# Editing a minibinder against a cyanobacterial PIN family toxin

The target was the PIN family toxin component of a toxin-antitoxin system from Cyanophyceae.

Target sequence: MRIVLDVNVWISGLLWRGVPKKLLDLAQDGIVIIVISEPILSELEEVLAREKFQSRMRLLGITTEELMTSASQLSENCIPTSVNVPQLRDPDDAMILGTAIAAKATAIISGDLDLVVLEEFRGIPILTPTSFLANFSG

Starting binder sequence: SEEEREAALRRLRRRIERLRERAERGEADERGVFAVFFFALSLYMNGIIDGEEFQAYLREIREIAARQ

Predicted structure:
Amino acid sequence: MRIVLDVNVWISGLLWRGVPKKLLDLAQDGIVIIVISEPILSELEEVLAREKFQSRMRLLGITTEELMTSASQLSENCIPTSVNVPQLRDPDDAMILGTAIAAKATAIISGDLDLVVLEEFRGIPILTPTSFLANFSG
Amino acid sequence: SEEEREAALRRLRRRIERLRERAERGEADERGVFAVFFFALSLYMNGIIDGEEFQAYLREIREIAARQ
């Protein structure tokens, strides 16, 4: 089962307890395959540079490099497909969708309501972390 | 549960010692180092270990990594 995570799901799973962390644990255990792309990795690194996340990393005693390496080691890299989605205003959403198409992903995992409201993109369901994990608990 | 917690800690200790033994034999294992790092982080984020315990494990893992 191949999944693509938006950047905020990555941030939440890398830095805090909670439901997004459970997705990363599934990937560590080899139960799911997270697919990532260079644009997603670049955005993740850029977001981690923000002061509130740097402050969190200092409290945890970990580095940006350690987290970026963890994300890469948890994931398969792919080259995203270019997609045009006029209803989406955020170009970062297009890179998530383009990665999911290229990966032939089974699901896109997002907490962003603008993505989740689409329900699917080209047959790929867009789910919250909670909704996705409910299928594993059942 | 406390049993699941203790089992997880035994696994983490065992994996660290295996990494150390490999490093002492001159066998670099960069993937293994990051896998054990992420496992320790997962235990901390899931509340299995506290911050002091996590930092102690990180020191050991980072020391092993520095020898490779």

All structures and binding effects described here are model predictions, and experiments might show something different.

## Trial 1: F38Y and R62F

Together, F38Y and R62F ranked far worse than the starting design. Binder Phe38, on helix 2, had rested against the target's Leu24, Gln28 and Leu74. Binder Arg62, on helix 3, had hydrogen-bonded to the target's Gly61 backbone and formed a salt bridge with Glu66, neither of which a phenyl ring can do. The variant could not be placed reliably, and this trial alone could not apportion the blame.

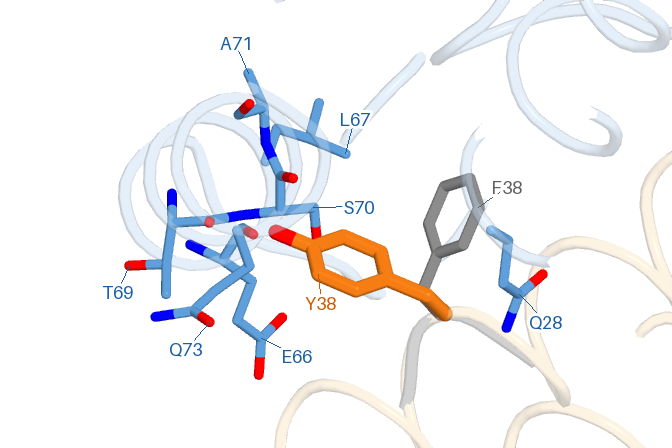
F38Y laid onto the earlier design's pose near target Gln28, Ser70 and Gln73, with the old side chain gray, the new one orange and target residues blue. In every panel, a dashed line is a polar contact in that particular model; the discussion ignores those that don't recur across predictions.

## Trial 2: Y44E

Y44E ranked worse, so the starting design remained the running best. The ring of binder Tyr44, on helix 2, had lain against target Leu60. The variant's pose was uncertain, but a charged glutamate would presumably make a poor partner for that leucine.

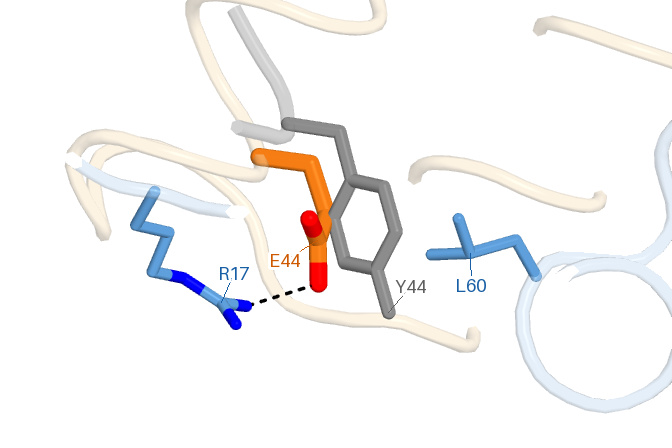
Y44E with target Arg17 and Leu60.

## Trial 3: R31Q and F54A

Predicted affinity fell sharply with R31Q and F54A, and both were discarded. Binder Arg31 had leaned on target Gln73, and binder Phe54, on helix 3, on target Ile62. Both edits shortened a contacting side chain, and without a dependable pose either could have been responsible.

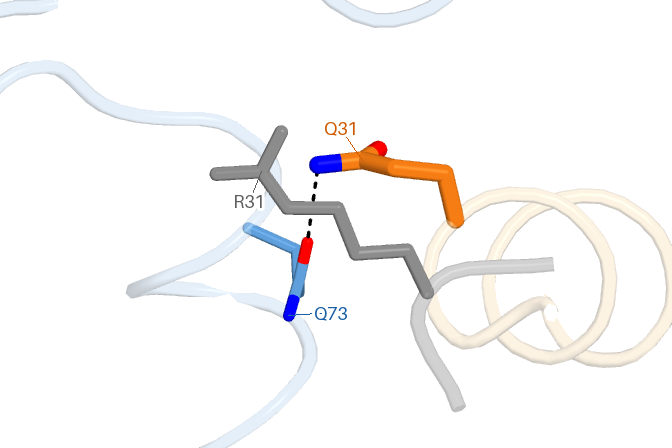
R31Q beside target Gln73.

## Trial 4: F39Y

F39Y was predicted to be tolerated, ranking about level with the running best, and was not kept. Both rings only grazed target Gln28, so the added hydroxyl apparently had little to gain or disturb.

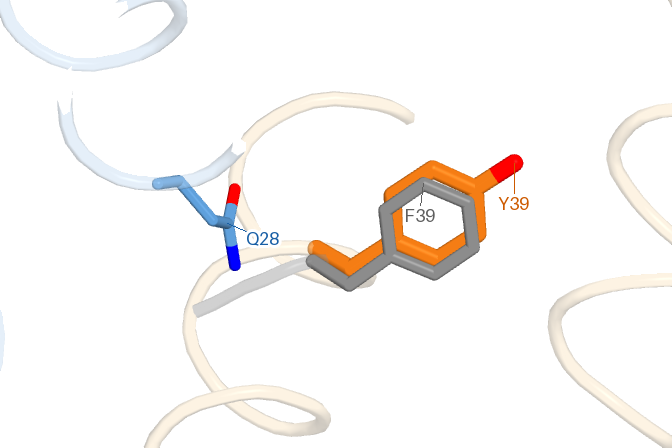
F39Y beside target Gln28.

## Trial 5: A35V

A35V ranked better and became the running best. Binder Ala35, on helix 2, had just brushed target Gln28, whereas Val35 made a backbone hydrogen bond with it. Valine's side chain cannot hydrogen-bond, so its extra bulk may have helped by settling the helix slightly differently.

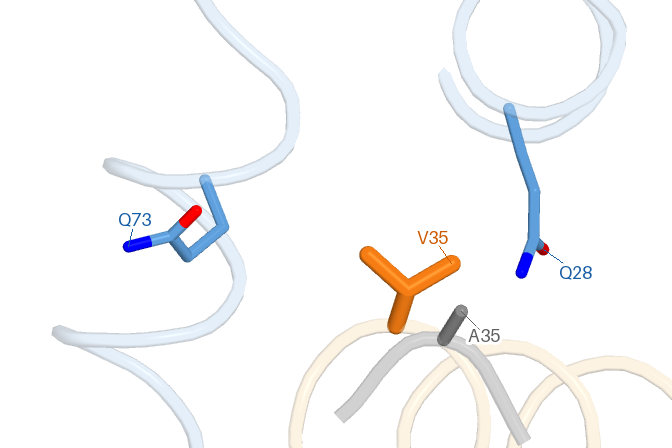
A35V with target Gln28 and Gln73.

## Trial 6: Q55V

Q55V was predicted to be highly damaging and was dropped. Binder Gln55 had reached from helix 3 to hydrogen-bond with the backbone of target Leu60. Valine has neither the length nor the amide for this, which may explain why no convincing pose emerged.

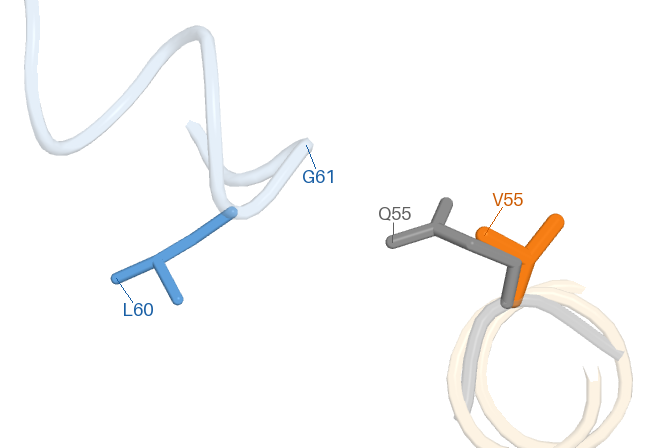
Q55V with target Leu60 and Gly61.

## Trial 7: F54Y

With F54Y, predicted affinity decreased steeply, and the edit was rejected. Binder Phe54 had made a nonpolar contact with target Ile62. The variant had no trustworthy pose to inspect, but so large a penalty for one hydroxyl suggested a snug site intolerant of polarity.

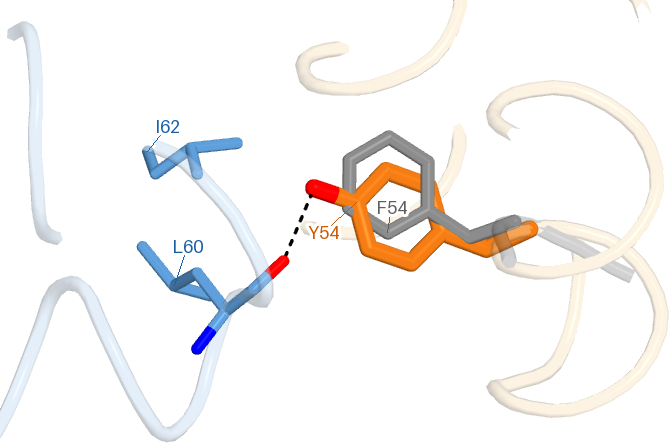
F54Y with target Leu60 and Ile62.

## Trial 8: R31F and R62L

The pair R31F and R62L ranked far below the running best. Binder Arg31 by then both touched target Gln73 and hydrogen-bonded to its backbone, while binder Arg62 held target Gly61 and Glu66. Hydrophobic replacements could supply none of the polar bonds, a plausible reason for the unresolved pose, though their separate costs were unknown.

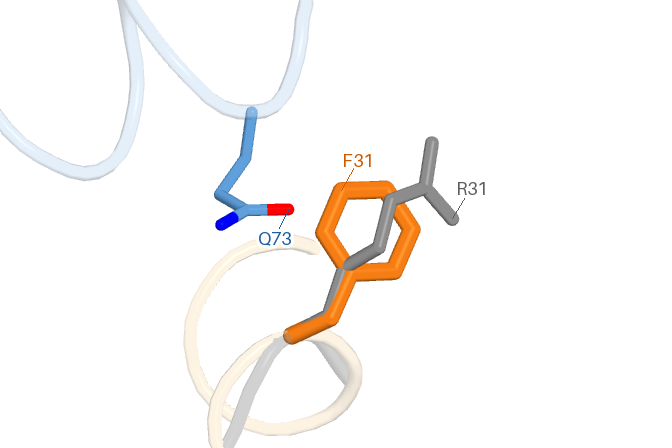
R31F laid onto the earlier design's pose beside target Gln73.

## Trial 9: R62M

R62M alone caused a large fall in predicted affinity and was set aside. Methionine offers much of arginine's length without its charged, hydrogen-bonding tip. The binding mode became uncertain, suggesting that the polar bonds to target Gly61 and Glu66 were what mattered here.

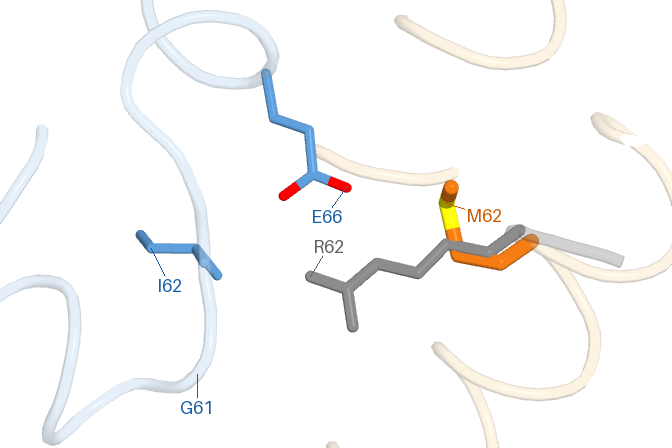
R62M laid onto the earlier design's pose near target Gly61, Ile62 and Glu66.

## Trial 10: R11K and M45Q

Combining R11K with M45Q ranked worse, and neither was retained. On helix 1, binder Arg11 had skimmed target Asp29, and lysine found no lasting contact. Binder Met45, on helix 2, had nestled among target Leu14, Leu15, Trp16 and Lys21. Glutamine kept the Lys21 contact but traded the others for hydrogen bonds to the Leu14 and Leu15 backbones. That may have been a poor exchange, although R11K could also have contributed.

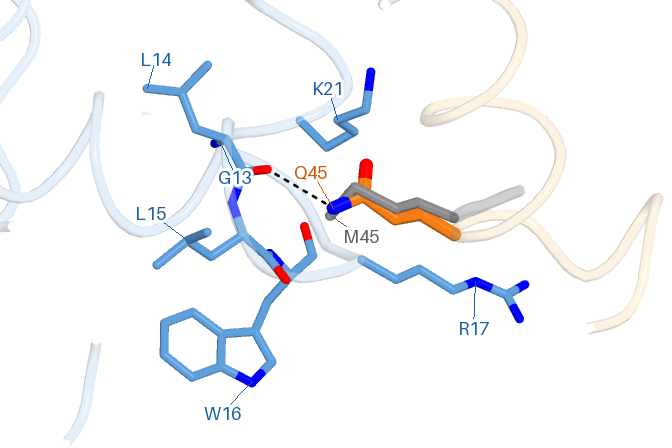
M45Q with target Leu14, Leu15, Trp16 and Lys21.

## Trial 11: R62F

On its own, R62F ranked far worse and was not adopted. Again, a binder lacking the bonds from Arg62 to target Gly61 and Glu66 could not be docked with confidence. This edit could thus have accounted for the first trial's result, leaving the effect of F38Y open.

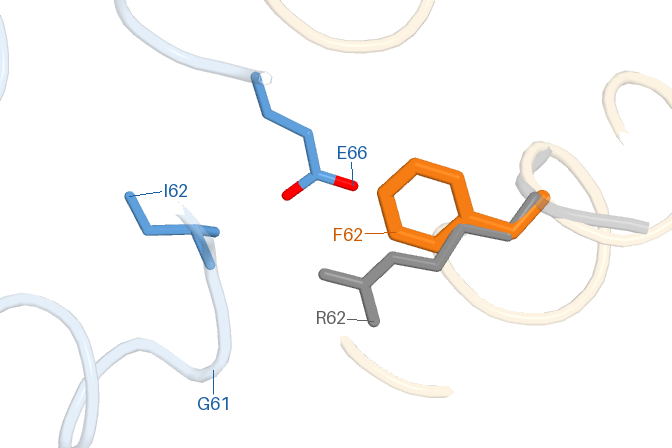
R62F laid onto the earlier design's pose near target Gly61, Ile62 and Glu66.

## Trial 12: N46D

Predicted affinity rose with N46D, which joined A35V in the running best. Binder Asn46, on helix 2, had made only glancing contact with target Lys21 and Asp25. Aspartate formed salt bridges with target Arg17 and Lys21, which apparently outweighed the nearby negative charge of Asp25. Binder Leu41 also gained contact with target Leu60.

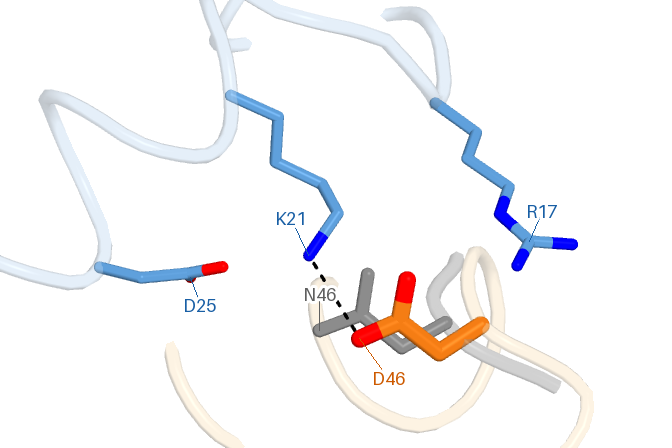
N46D with target Arg17, Lys21 and Asp25.

## Trial 13: Y44Q

Y44Q was predicted to be damaging, so tyrosine stayed. Binder Gln44 scarcely reached target Leu60, which the ring had covered. Since neutral glutamine and charged glutamate both ranked worse, the likely common cause was the lost aromatic surface.

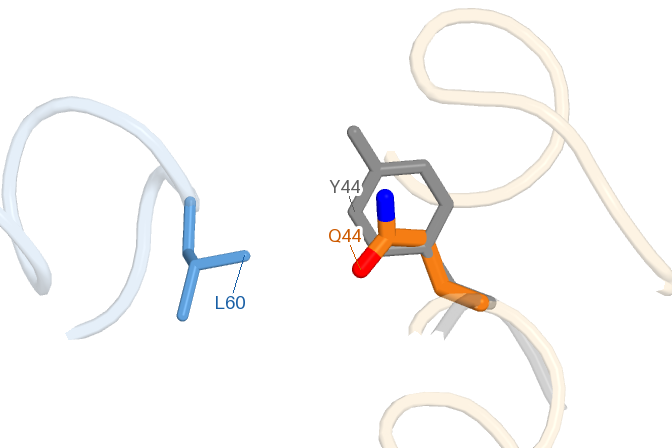
Y44Q beside target Leu60.

## Trial 14: F37M and F39I

Predicted affinity decreased greatly with F37M and F39I, leaving the running best unchanged. Binder Phe37 had spanned target Ile62 and Glu66, but methionine kept only Glu66. Binder Ile39 touched target Gln28, as Phe39 by then did. Elsewhere, binder Phe34 lost target Gln73, and binder Val35 lost its hydrogen bond to Gln28. Uncovering Ile62 was a plausible cause, but neither edit was tested alone.

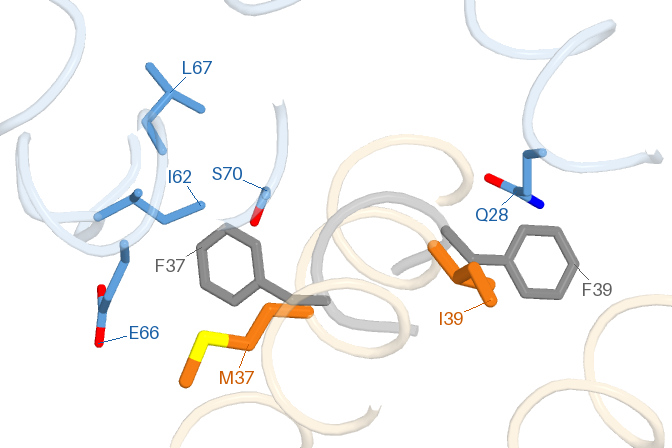
F37M and F39I with target Gln28, Ile62 and Glu66.

## Trial 15: M45L

M45L was predicted to be advantageous and was carried forward. Binder Leu45 met target Leu15, Trp16 and Lys21 just as methionine had, so its own contacts did not explain the gain. A subtle reseating may have helped: binder Arg15 gained a hydrogen bond to target Gln28, binder Phe38 a contact with Gln28, and binder Val35 a contact with target Leu74, although Val35 gave up its backbone hydrogen bond.

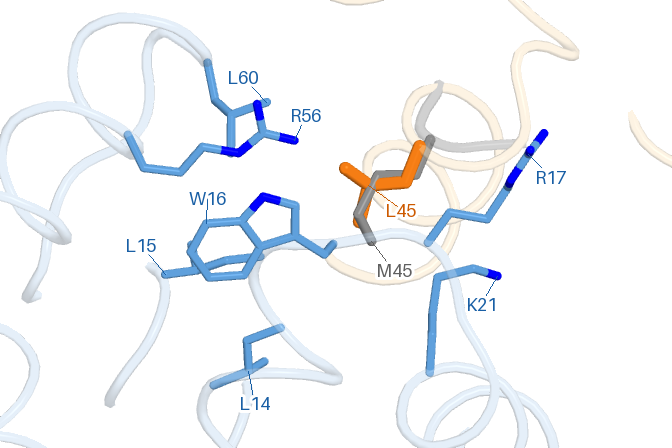
M45L with target Leu15, Trp16 and Lys21.

## Trial 16: F34Y and F38Y

With F34Y and F38Y, predicted affinity increased, and both entered the running best. Binder Tyr34 preserved phenylalanine's contacts with target Glu66, Thr69, Ser70 and Gln73, including a backbone hydrogen bond with Ser70. Binder Tyr38 stayed against target Leu14, Leu24, Gln28 and Leu74 and added a hydrogen bond to the Gly13 backbone. That bond offered a reasonable explanation, but the pairing prevented crediting either edit alone.

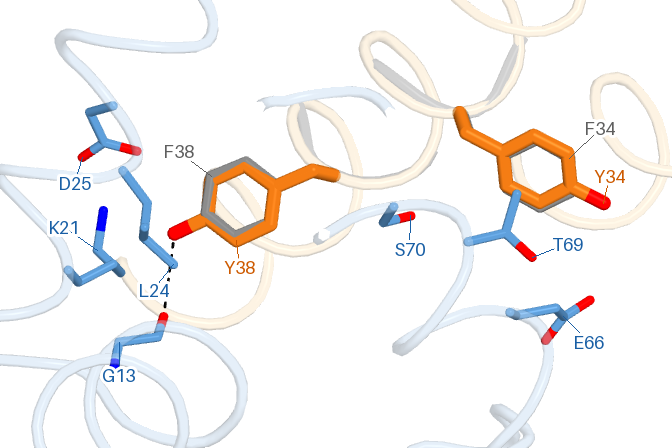
F34Y and F38Y with target Gly13, Leu24, Glu66, Thr69 and Ser70.

## Trial 17: E30L and R62K

E30L with R62K ranked worse, and neither was kept. Binder Leu30 settled against target Gln73, which glutamate had only brushed. Binder Lys62 preserved the salt bridge to target Glu66 but lost the hydrogen bond to Gly61. Binder Leu45 and Gln55 gained contacts with target Leu60 and Gly61, respectively, while binder Tyr34 lost its Glu66 contact and Ser70 hydrogen bond, and Val35 lost Leu74. Charge alone may not replace arginine, though E30L clouded that inference.

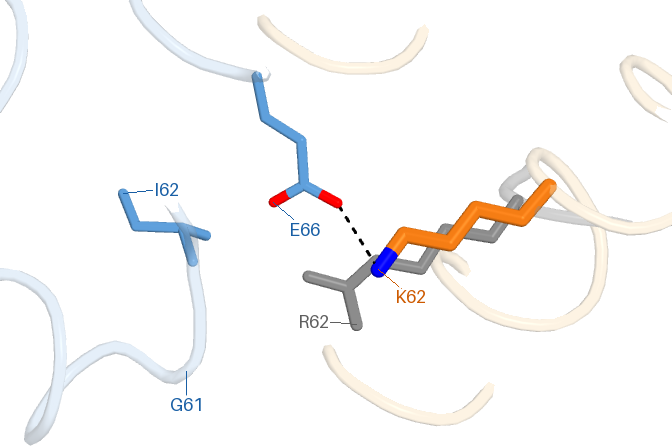
R62K with target Gly61, Ile62 and Glu66.

## The final design

The best design overall came from trial 16 and carried F34Y, A35V, F38Y, M45L and N46D. It ranked far better than the start, with a confidently predicted interface.

Final binder sequence: SEEEREAALRRLRRRIERLRERAERGEADERGVYVVFYFALSLYLDGIIDGEEFQAYLREIREIAARQ

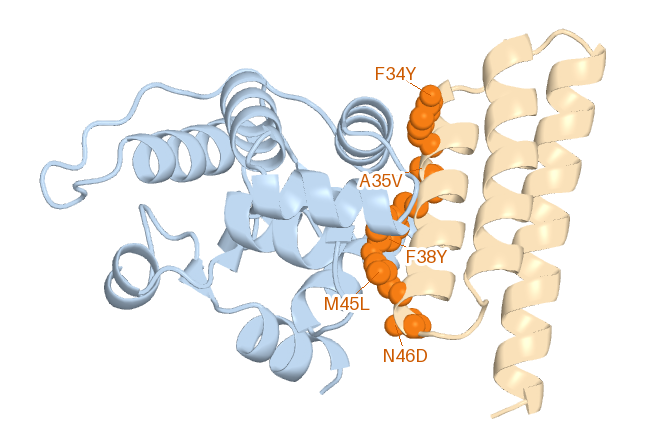
The final complex, with the target pale blue, the binder pale orange and side chains that differ from the start shown as orange spheres.

## What this target wants from a binder

Along binder helix 2, the predictions favored a largely nonpolar face: Phe37 and Leu41 against target Ile62, aromatic Tyr44 against Leu60, and Leu45 against Leu15 and Trp16. They also favored Val35 near target Gln28 and Leu74, and the tyrosine pair at binder positions 34 and 38, with Tyr38 reaching the target's Gly13 backbone. Aspartate was preferred at binder position 46, facing target Arg17 and Lys21, while position 39 accepted phenylalanine or tyrosine.

On helix 3, the predictions favored the original residues: Phe54 against target Ile62, Gln55 bonding to the Leu60 backbone, and Arg62 bridging Gly61 and Glu66. They argued against hydrophobic replacements at binder position 62, valine at 55, an added hydroxyl at 54, and trading the ring at 44 for a flexible polar side chain.